# Mutations in a minibinder against the flagellar rod protein FlgC

The target was the flagellar basal-body rod protein FlgC from Nitrospirota.

Target sequence: MISAINSSQSGISAGLKRQEVSANNVANISTEGFKKDTIVQNEGSTGGVVVQIEKSSTPGPQFPEANGSLIEGSNVDLAEEAVNQSIAATTFGANLAALKATQQAEKSIIDLFA

Starting binder sequence: SSARFDRLLRELTRLYAETGLISPEEIASLGRAFTAAKDRAAAAGNREALRLLKQLLRNMREAVENA

Predicted complex (target, then binder):
């Protein structure tokens, strides 16, 4: 029960961070040379979720300037961000529902013994 | 847009008060990120980015409300 609560709580925070990272990536869709942030998610020592943010090194598209030199655009892909946001929202909602159900069950047990 | 975002922030704030989840710092960080993204997409006239940000808000609000 405690491990499931920790997993759901850390999963909620991870889901929120994923939404924030996606919003930041979208904010920089037009930023020259921007490298999108990606999430690496691992199991923590207590069974919860640990999130690391890493910059993608993938080259962005290149565009010519009038002087013949090239400008590197952002490597952000809006279709990819749309998928990531949808997955994050679903995962966030599932973890939130699980945690609220657990808290309600614990409250009912406590109320029984009060 | 802004009304939808304010609604999400109120729901997240209520969730924090009820459960201790999603700290005020996390809520504020999300707020800054979303506002910056919306403002930049609007200034650039990027309709697709704006549509995606509105979809994000709708999905998140529904996730909170349905939980």
């Amino acid at each position: 029960m405690i491990s499931a609560i920790n997993s759901s709580q850390s999963g909620i925070s991870a889901g929120l961070k994923r939404q924030e990272v996606s919003a930041n990536n979208v904010a920089n869709i037009s930023t020259e040379g921007f490298k999108k942030d990606t999430i690496v998610q691992n199991e923590g020592s207590t069974g919860g979720v640990v999130v690391q943010i890493e910059k993608s090194s993938t080259p962005g598209p290149q565009f010519p300037e009038a002087n013949g030199s090239l400008i590197e655009g952002s490597n952000v892909d809006l279709a990819e961000e749309a998928v990531n946001q949808s997955i994050a929202a679903t995962t966030f909602g599932a973890n939130l529902a699980a945690l609220k159900a657990t808290q309600q069950a614990e409250k009912s047990i406590i109320d029984l013994f009060a | 847009s802004s009304a939808r975002f304010d609604r999400l922030l109120r729901e997240l704030t209520r969730l924090y008060a009820e459960t201790g989840l999603i700290s005020p710092e996390e809520i504020a960080s999300l707020g800054r990120a979303f506002t910056a993204a919306k403002d930049r997409a609007a200034a650039a006239g990027n309709r697709e980015a704006l549509r995606l940000l509105k979809q994000l808000l709708r999905n998140m609000r529904e996730a909170v409300e349905n939980a």

All structures and binding effects described here were computed, and none was measured.

## E48K

E48K, in the binder's third helix, performed about as well in silico as the starting design, which remained the current lead. Glutamate and lysine both rested against target L78. The tolerance of a charge reversal suggested that this contact relied on the hydrocarbon stem common to both side chains.

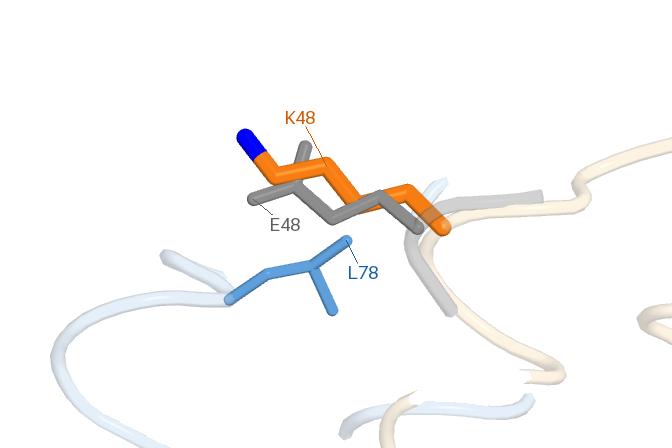
E48K beside target L78, with the old side chain in gray, the new one in orange and the target residue in blue. These views use one predicted model apiece and draw its polar contacts as dashes; the text counts only contacts that most of the models share.

## N46I

The binder loop mutation N46I underperformed the current lead in silico. Asparagine had grazed target I29 and L78, whereas isoleucine found no consistent partner. Elsewhere, binder Y16 engaged target L16, Q19 and F92, while binder L15, L30 and L52 each gave up a contact. Isoleucine may have suited the loop poorly, since asparagine can adopt backbone shapes that it disfavors.

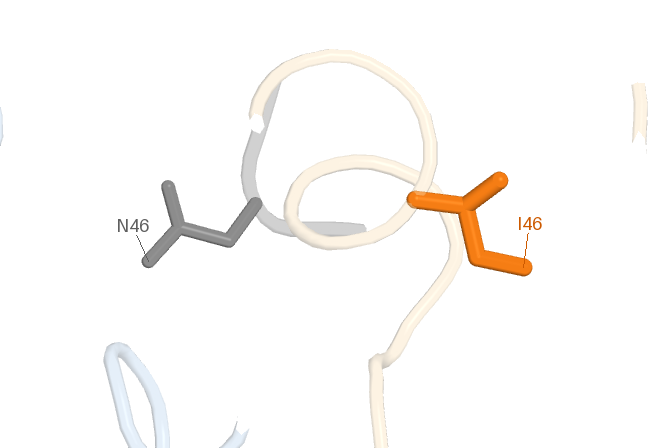
N46I, with the old binder superimposed on the new pose and no target residue near enough to draw.

## E48Q

With E48Q, predicted binding was essentially unchanged, and the mutation was not kept. Glutamine lay against target L78 just as glutamate had. Negative, positive and neutral side chains had thus all served similarly, so charge appeared to matter little here.

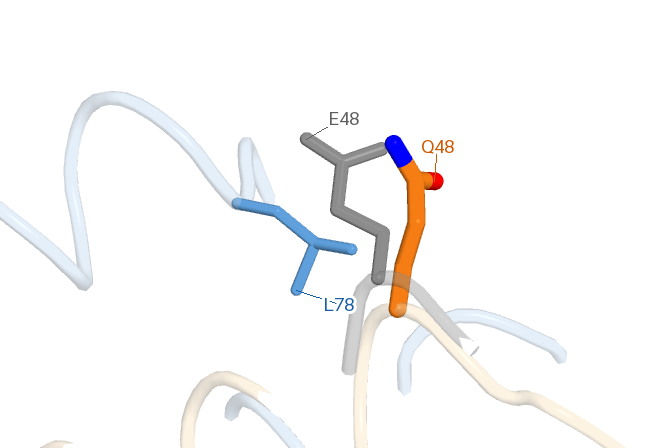
E48Q next to target L78.

## L52I

The L52I mutant, altered in the third helix, was expected to be a stronger binder and became the current lead. Leucine had touched target E81, A82 and Q85; isoleucine retained A82 and exchanged the two polar partners for L78. Branching closer to the backbone may have directed the side chain toward a more hydrophobic surface.

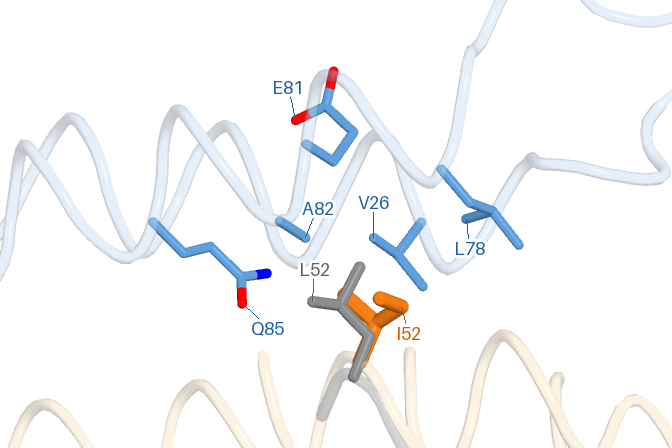
L52I among target V26, L78, E81, A82 and Q85.

## A49F

Adding A49F to the third helix gave what was expected to be a weaker binder than the current lead. Alanine had sat against target L78, but phenylalanine reached toward target V26, A27 and I29. Binder E48 lost target L78 and binder A37 lost target A23, although binder Y16 gained contacts. The ring probably demanded more room than the site offered, displacing neighboring packing.

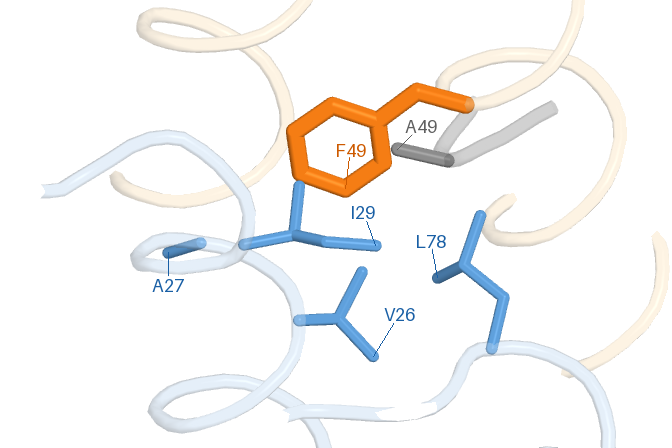
A49F with target V26, A27, I29 and L78.

## S29R

In the binder's second helix, S29R roughly matched the current lead in silico and was set aside. Serine's hydrogen bond to target E20 gave way to packing and a salt bridge with that residue. However, arginine also approached the positively charged target K17, and binder L30 lost its packing against E20. These costs may have offset the new attraction.

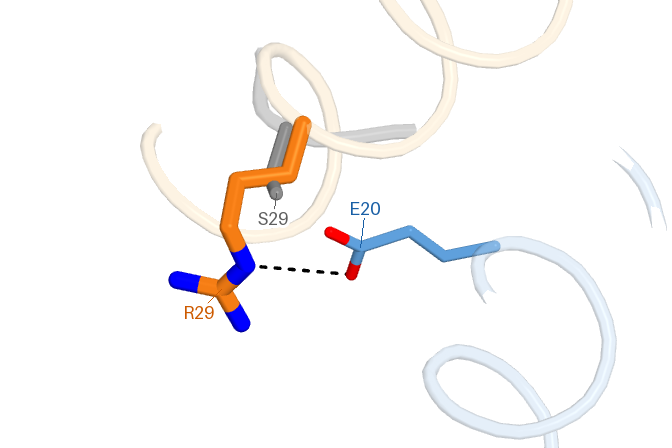
S29R beside target E20.

## R40Q

R40Q, also in the second helix, made little difference to predicted binding, so arginine stayed. It had formed hydrogen bonds to target T31 and the backbone of target A27, besides leaning on A27. Glutamine preserved only the packing. Those bonds apparently contributed little net benefit, as often happens where water competes for the same groups.

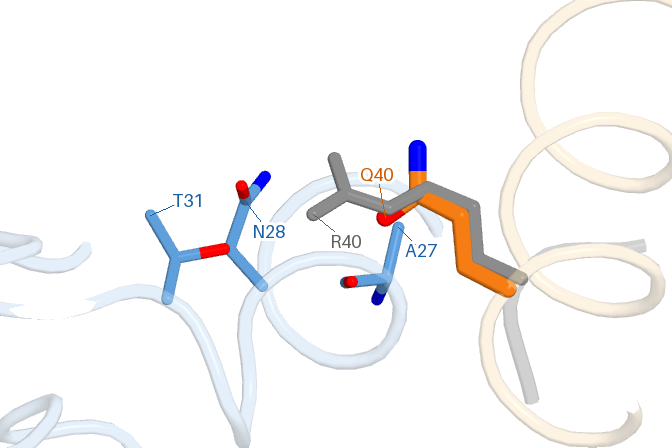
R40Q near target A27, N28 and T31.

## S29Y

The S29Y mutant underperformed the current lead in silico. Tyrosine lay against target E20 without serine's hydrogen bond. Binder L30 also came away from target Q19 and E20, and binder R40 lost its bond to the target A27 backbone. Since arginine had been tolerated, size alone was an unlikely cause; bulk without a compensating polar interaction seemed more plausible.

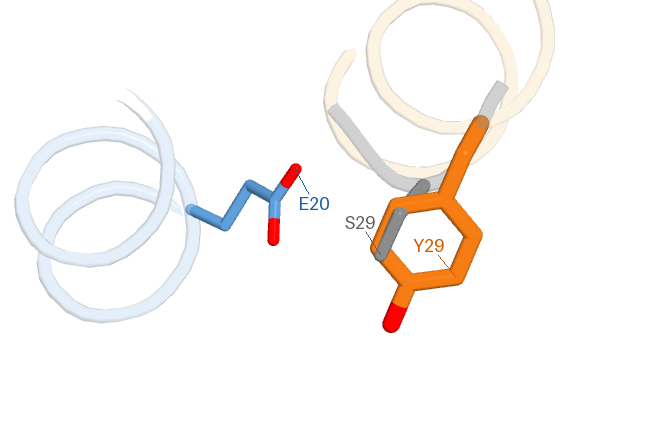
S29Y next to target E20.

## L56M

L56M, in the third helix, outperformed the current lead in silico and was carried forward with L52I. Leucine had contacted target Q19 and Q85. Methionine spread across target S22, V26, E81 and Q85, and a backbone hydrogen bond linked it to Q85. Binder N59 also bonded to Q85, while binder F34 replaced L30 against target Q19. The flexible, unbranched side chain may have fitted better between the target's helices.

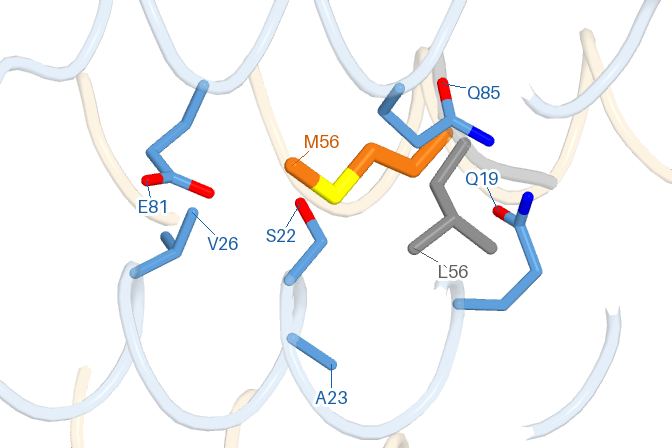
L56M among target Q19, S22, A23, V26, E81 and Q85.

## I52F

I52F was expected to bind about as strongly as the current lead and was not adopted. In this comparison isoleucine touched target A82, while phenylalanine also covered target V26, L78 and E81. Meanwhile, binder L53 lost target V26, and binder M56 lost its backbone hydrogen bond with target Q85. The ring's wider reach seemed to come at its neighbors' expense.

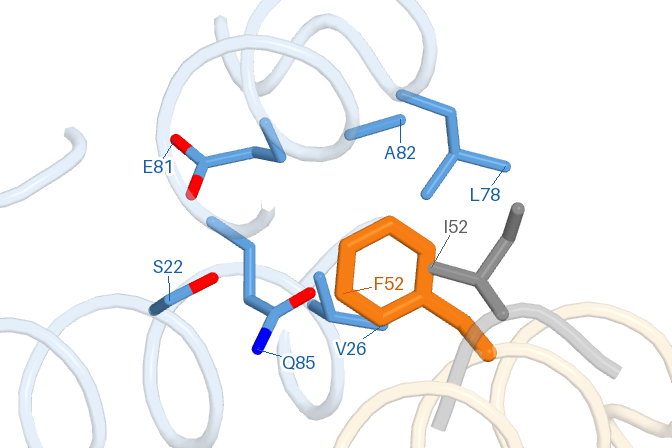
I52F with target S22, V26, L78, E81, A82 and Q85.

## A33T

The second-helix mutation A33T came out level with the current lead in silico, and alanine was retained. Both residues rested on target E20. Farther away, binder I52 shifted from target A82 to L78, and binder M60 parted from target A89 and F92. The contacts did not explain why those losses carried no evident penalty.

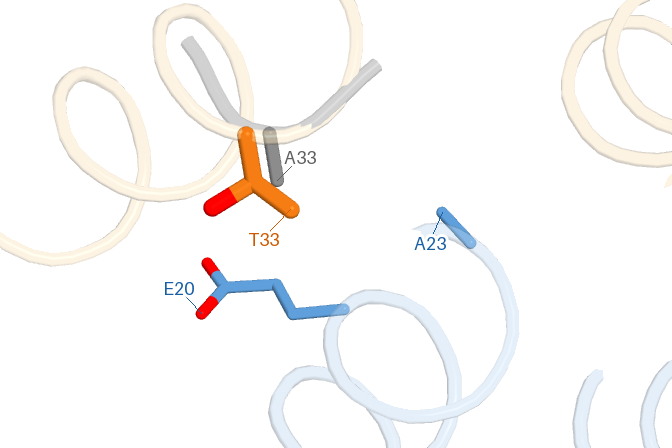
A33T near target E20 and A23.

## Y16M

With Y16M in its first helix, the mutant was expected to be a stronger binder, and it became the current lead. Tyrosine had made no lasting contact with the target, and methionine only brushed target L16. Binder L21, E26 and I52 gained packing with target K100, S13 and L78, respectively, while binder L15, T19 and I22 each lost a contact. The benefit was probably indirect, perhaps through a change in how the binder was seated.

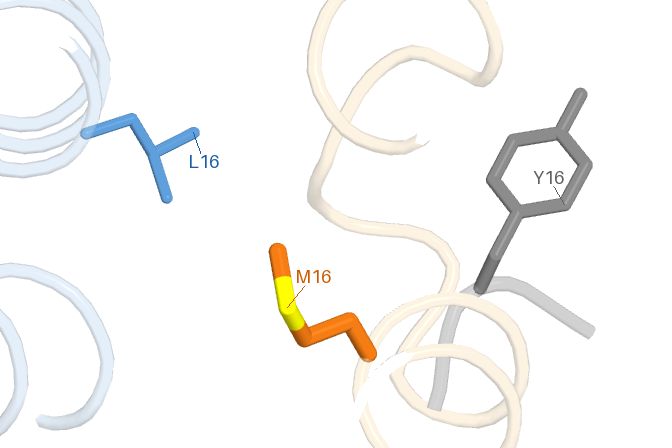
Y16M beside target L16, with the old binder superimposed on the new pose.

## A63S

Predicted binding held steady with A63S, late in the third helix, and the current lead stood. Alanine had lightly touched target A89, F92 and G93; serine formed a hydrogen bond to the backbone of A89. A hydroxyl must give up water to make such a bond, which may have cancelled the gain.

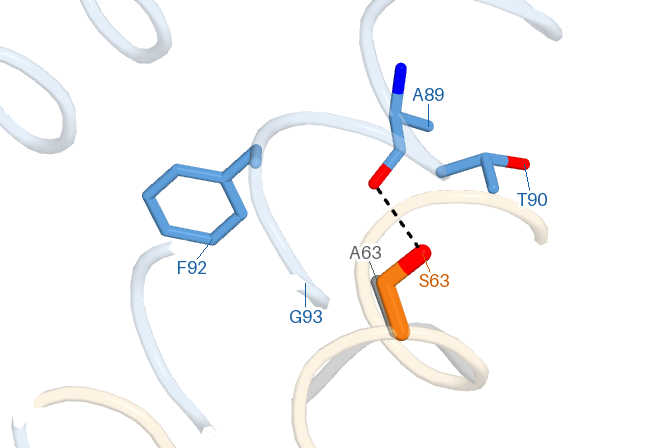
A63S with target A89, T90, F92 and G93.

## I52F in the Y16M background

Tried with Y16M present, I52F was again on a par with the current lead in silico, so isoleucine stayed. Phenylalanine kept isoleucine's contacts with target V26 and L78 and added target E81 and A82. Binder R40 also gained hydrogen bonds to target N28 and T31. Why this broader interface brought no advantage was unclear from the contacts.

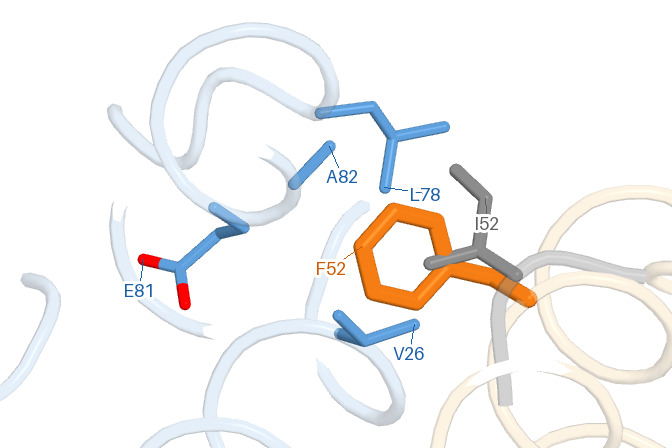
I52F among target V26, L78, E81 and A82.

## A33T in the Y16M background

A33T was expected to be neither stronger nor weaker than the current lead, and was again left out. This time threonine added a hydrogen bond to the packing against target E20, but binder L30 lost its backbone bond with that residue. Binder V64 met target F92 as binder M60 left target A89 and F92. These exchanges plausibly balanced out.

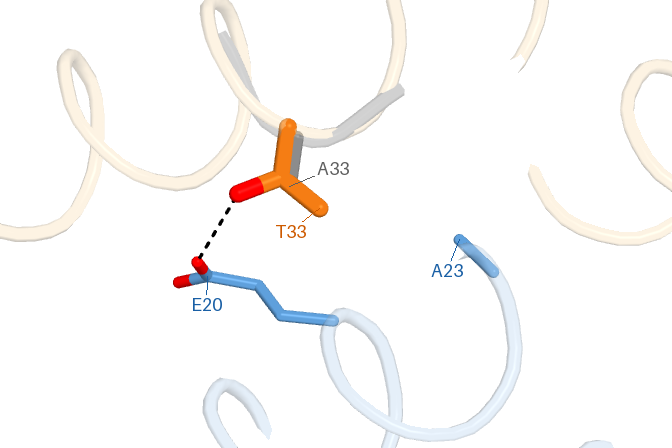
A33T beside target E20 and A23.

## A49S

The A49S mutant performed much like the current lead in silico and was not taken forward. Alanine had only skimmed target V26 and I29, whereas serine nestled against V26 and hydrogen-bonded to its backbone. Taken with A49F, this suggested that small size mattered more here than polarity.

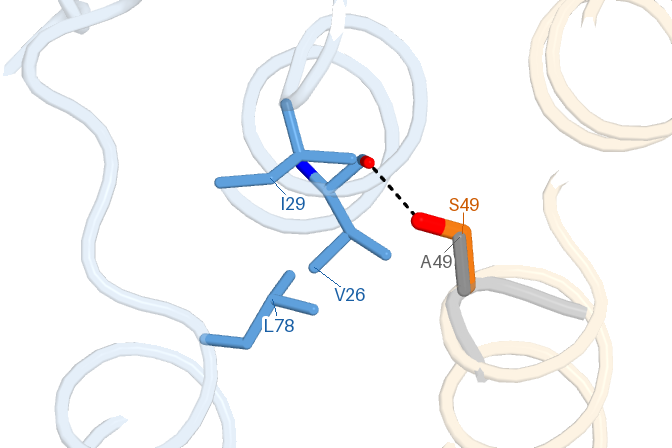
A49S near target V26, I29 and L78.

## Y16M+L52I+L56M

The best design in the series combined Y16M+L52I+L56M. It was expected to be a far stronger binder than the starting design, and its interface was predicted with confidence.

Final binder sequence: SSARFDRLLRELTRLMAETGLISPEEIASLGRAFTAAKDRAAAAGNREALRILKQMLRNMREAVENA

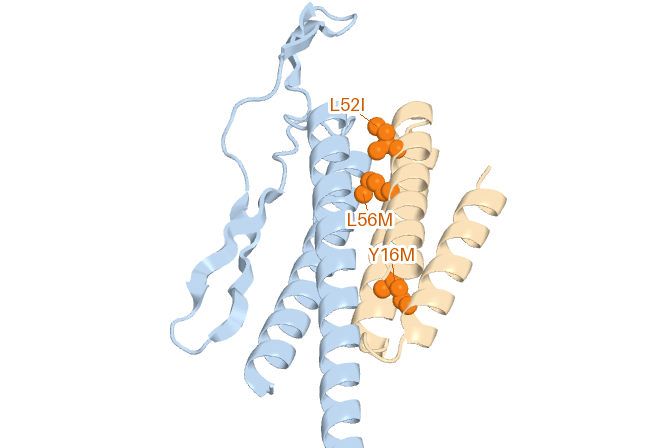
The whole final complex, with the target in pale blue, the binder in pale orange and the Y16M+L52I+L56M side chains as orange spheres.

## What the predictions favored against FlgC

The predictions favored hydrophobic packing along the target's helices. Binder I52, L53 and M56 together covered target S22, A23, V26, L78 and Q85. Methionine was preferred to leucine at binder position 56, and isoleucine to leucine at 52, where phenylalanine did about as well as isoleucine. At binder position 16, methionine was preferred to tyrosine despite scant direct contact.

Binder L21, I22, M60 and V64 covered the patch around target F92 and L96, while binder L30 and F34 lay along target L16, Q19 and A23. Binder E26 and N59 formed hydrogen bonds to target S13 and Q85, respectively. These positions were never mutated, so their roles rested on the modelled structure alone.

Elsewhere on the binder, the predictions favored a small residue at 49, asparagine over isoleucine at 46, and a polar partner for target E20 at 29. The substitutions tried at 33, 40, 48 and 63 made little difference. The choices to avoid were phenylalanine at 49, tyrosine at 29 and isoleucine at 46, and an extra hydrogen bond or a wider contact surface was not in itself enough to improve predicted binding.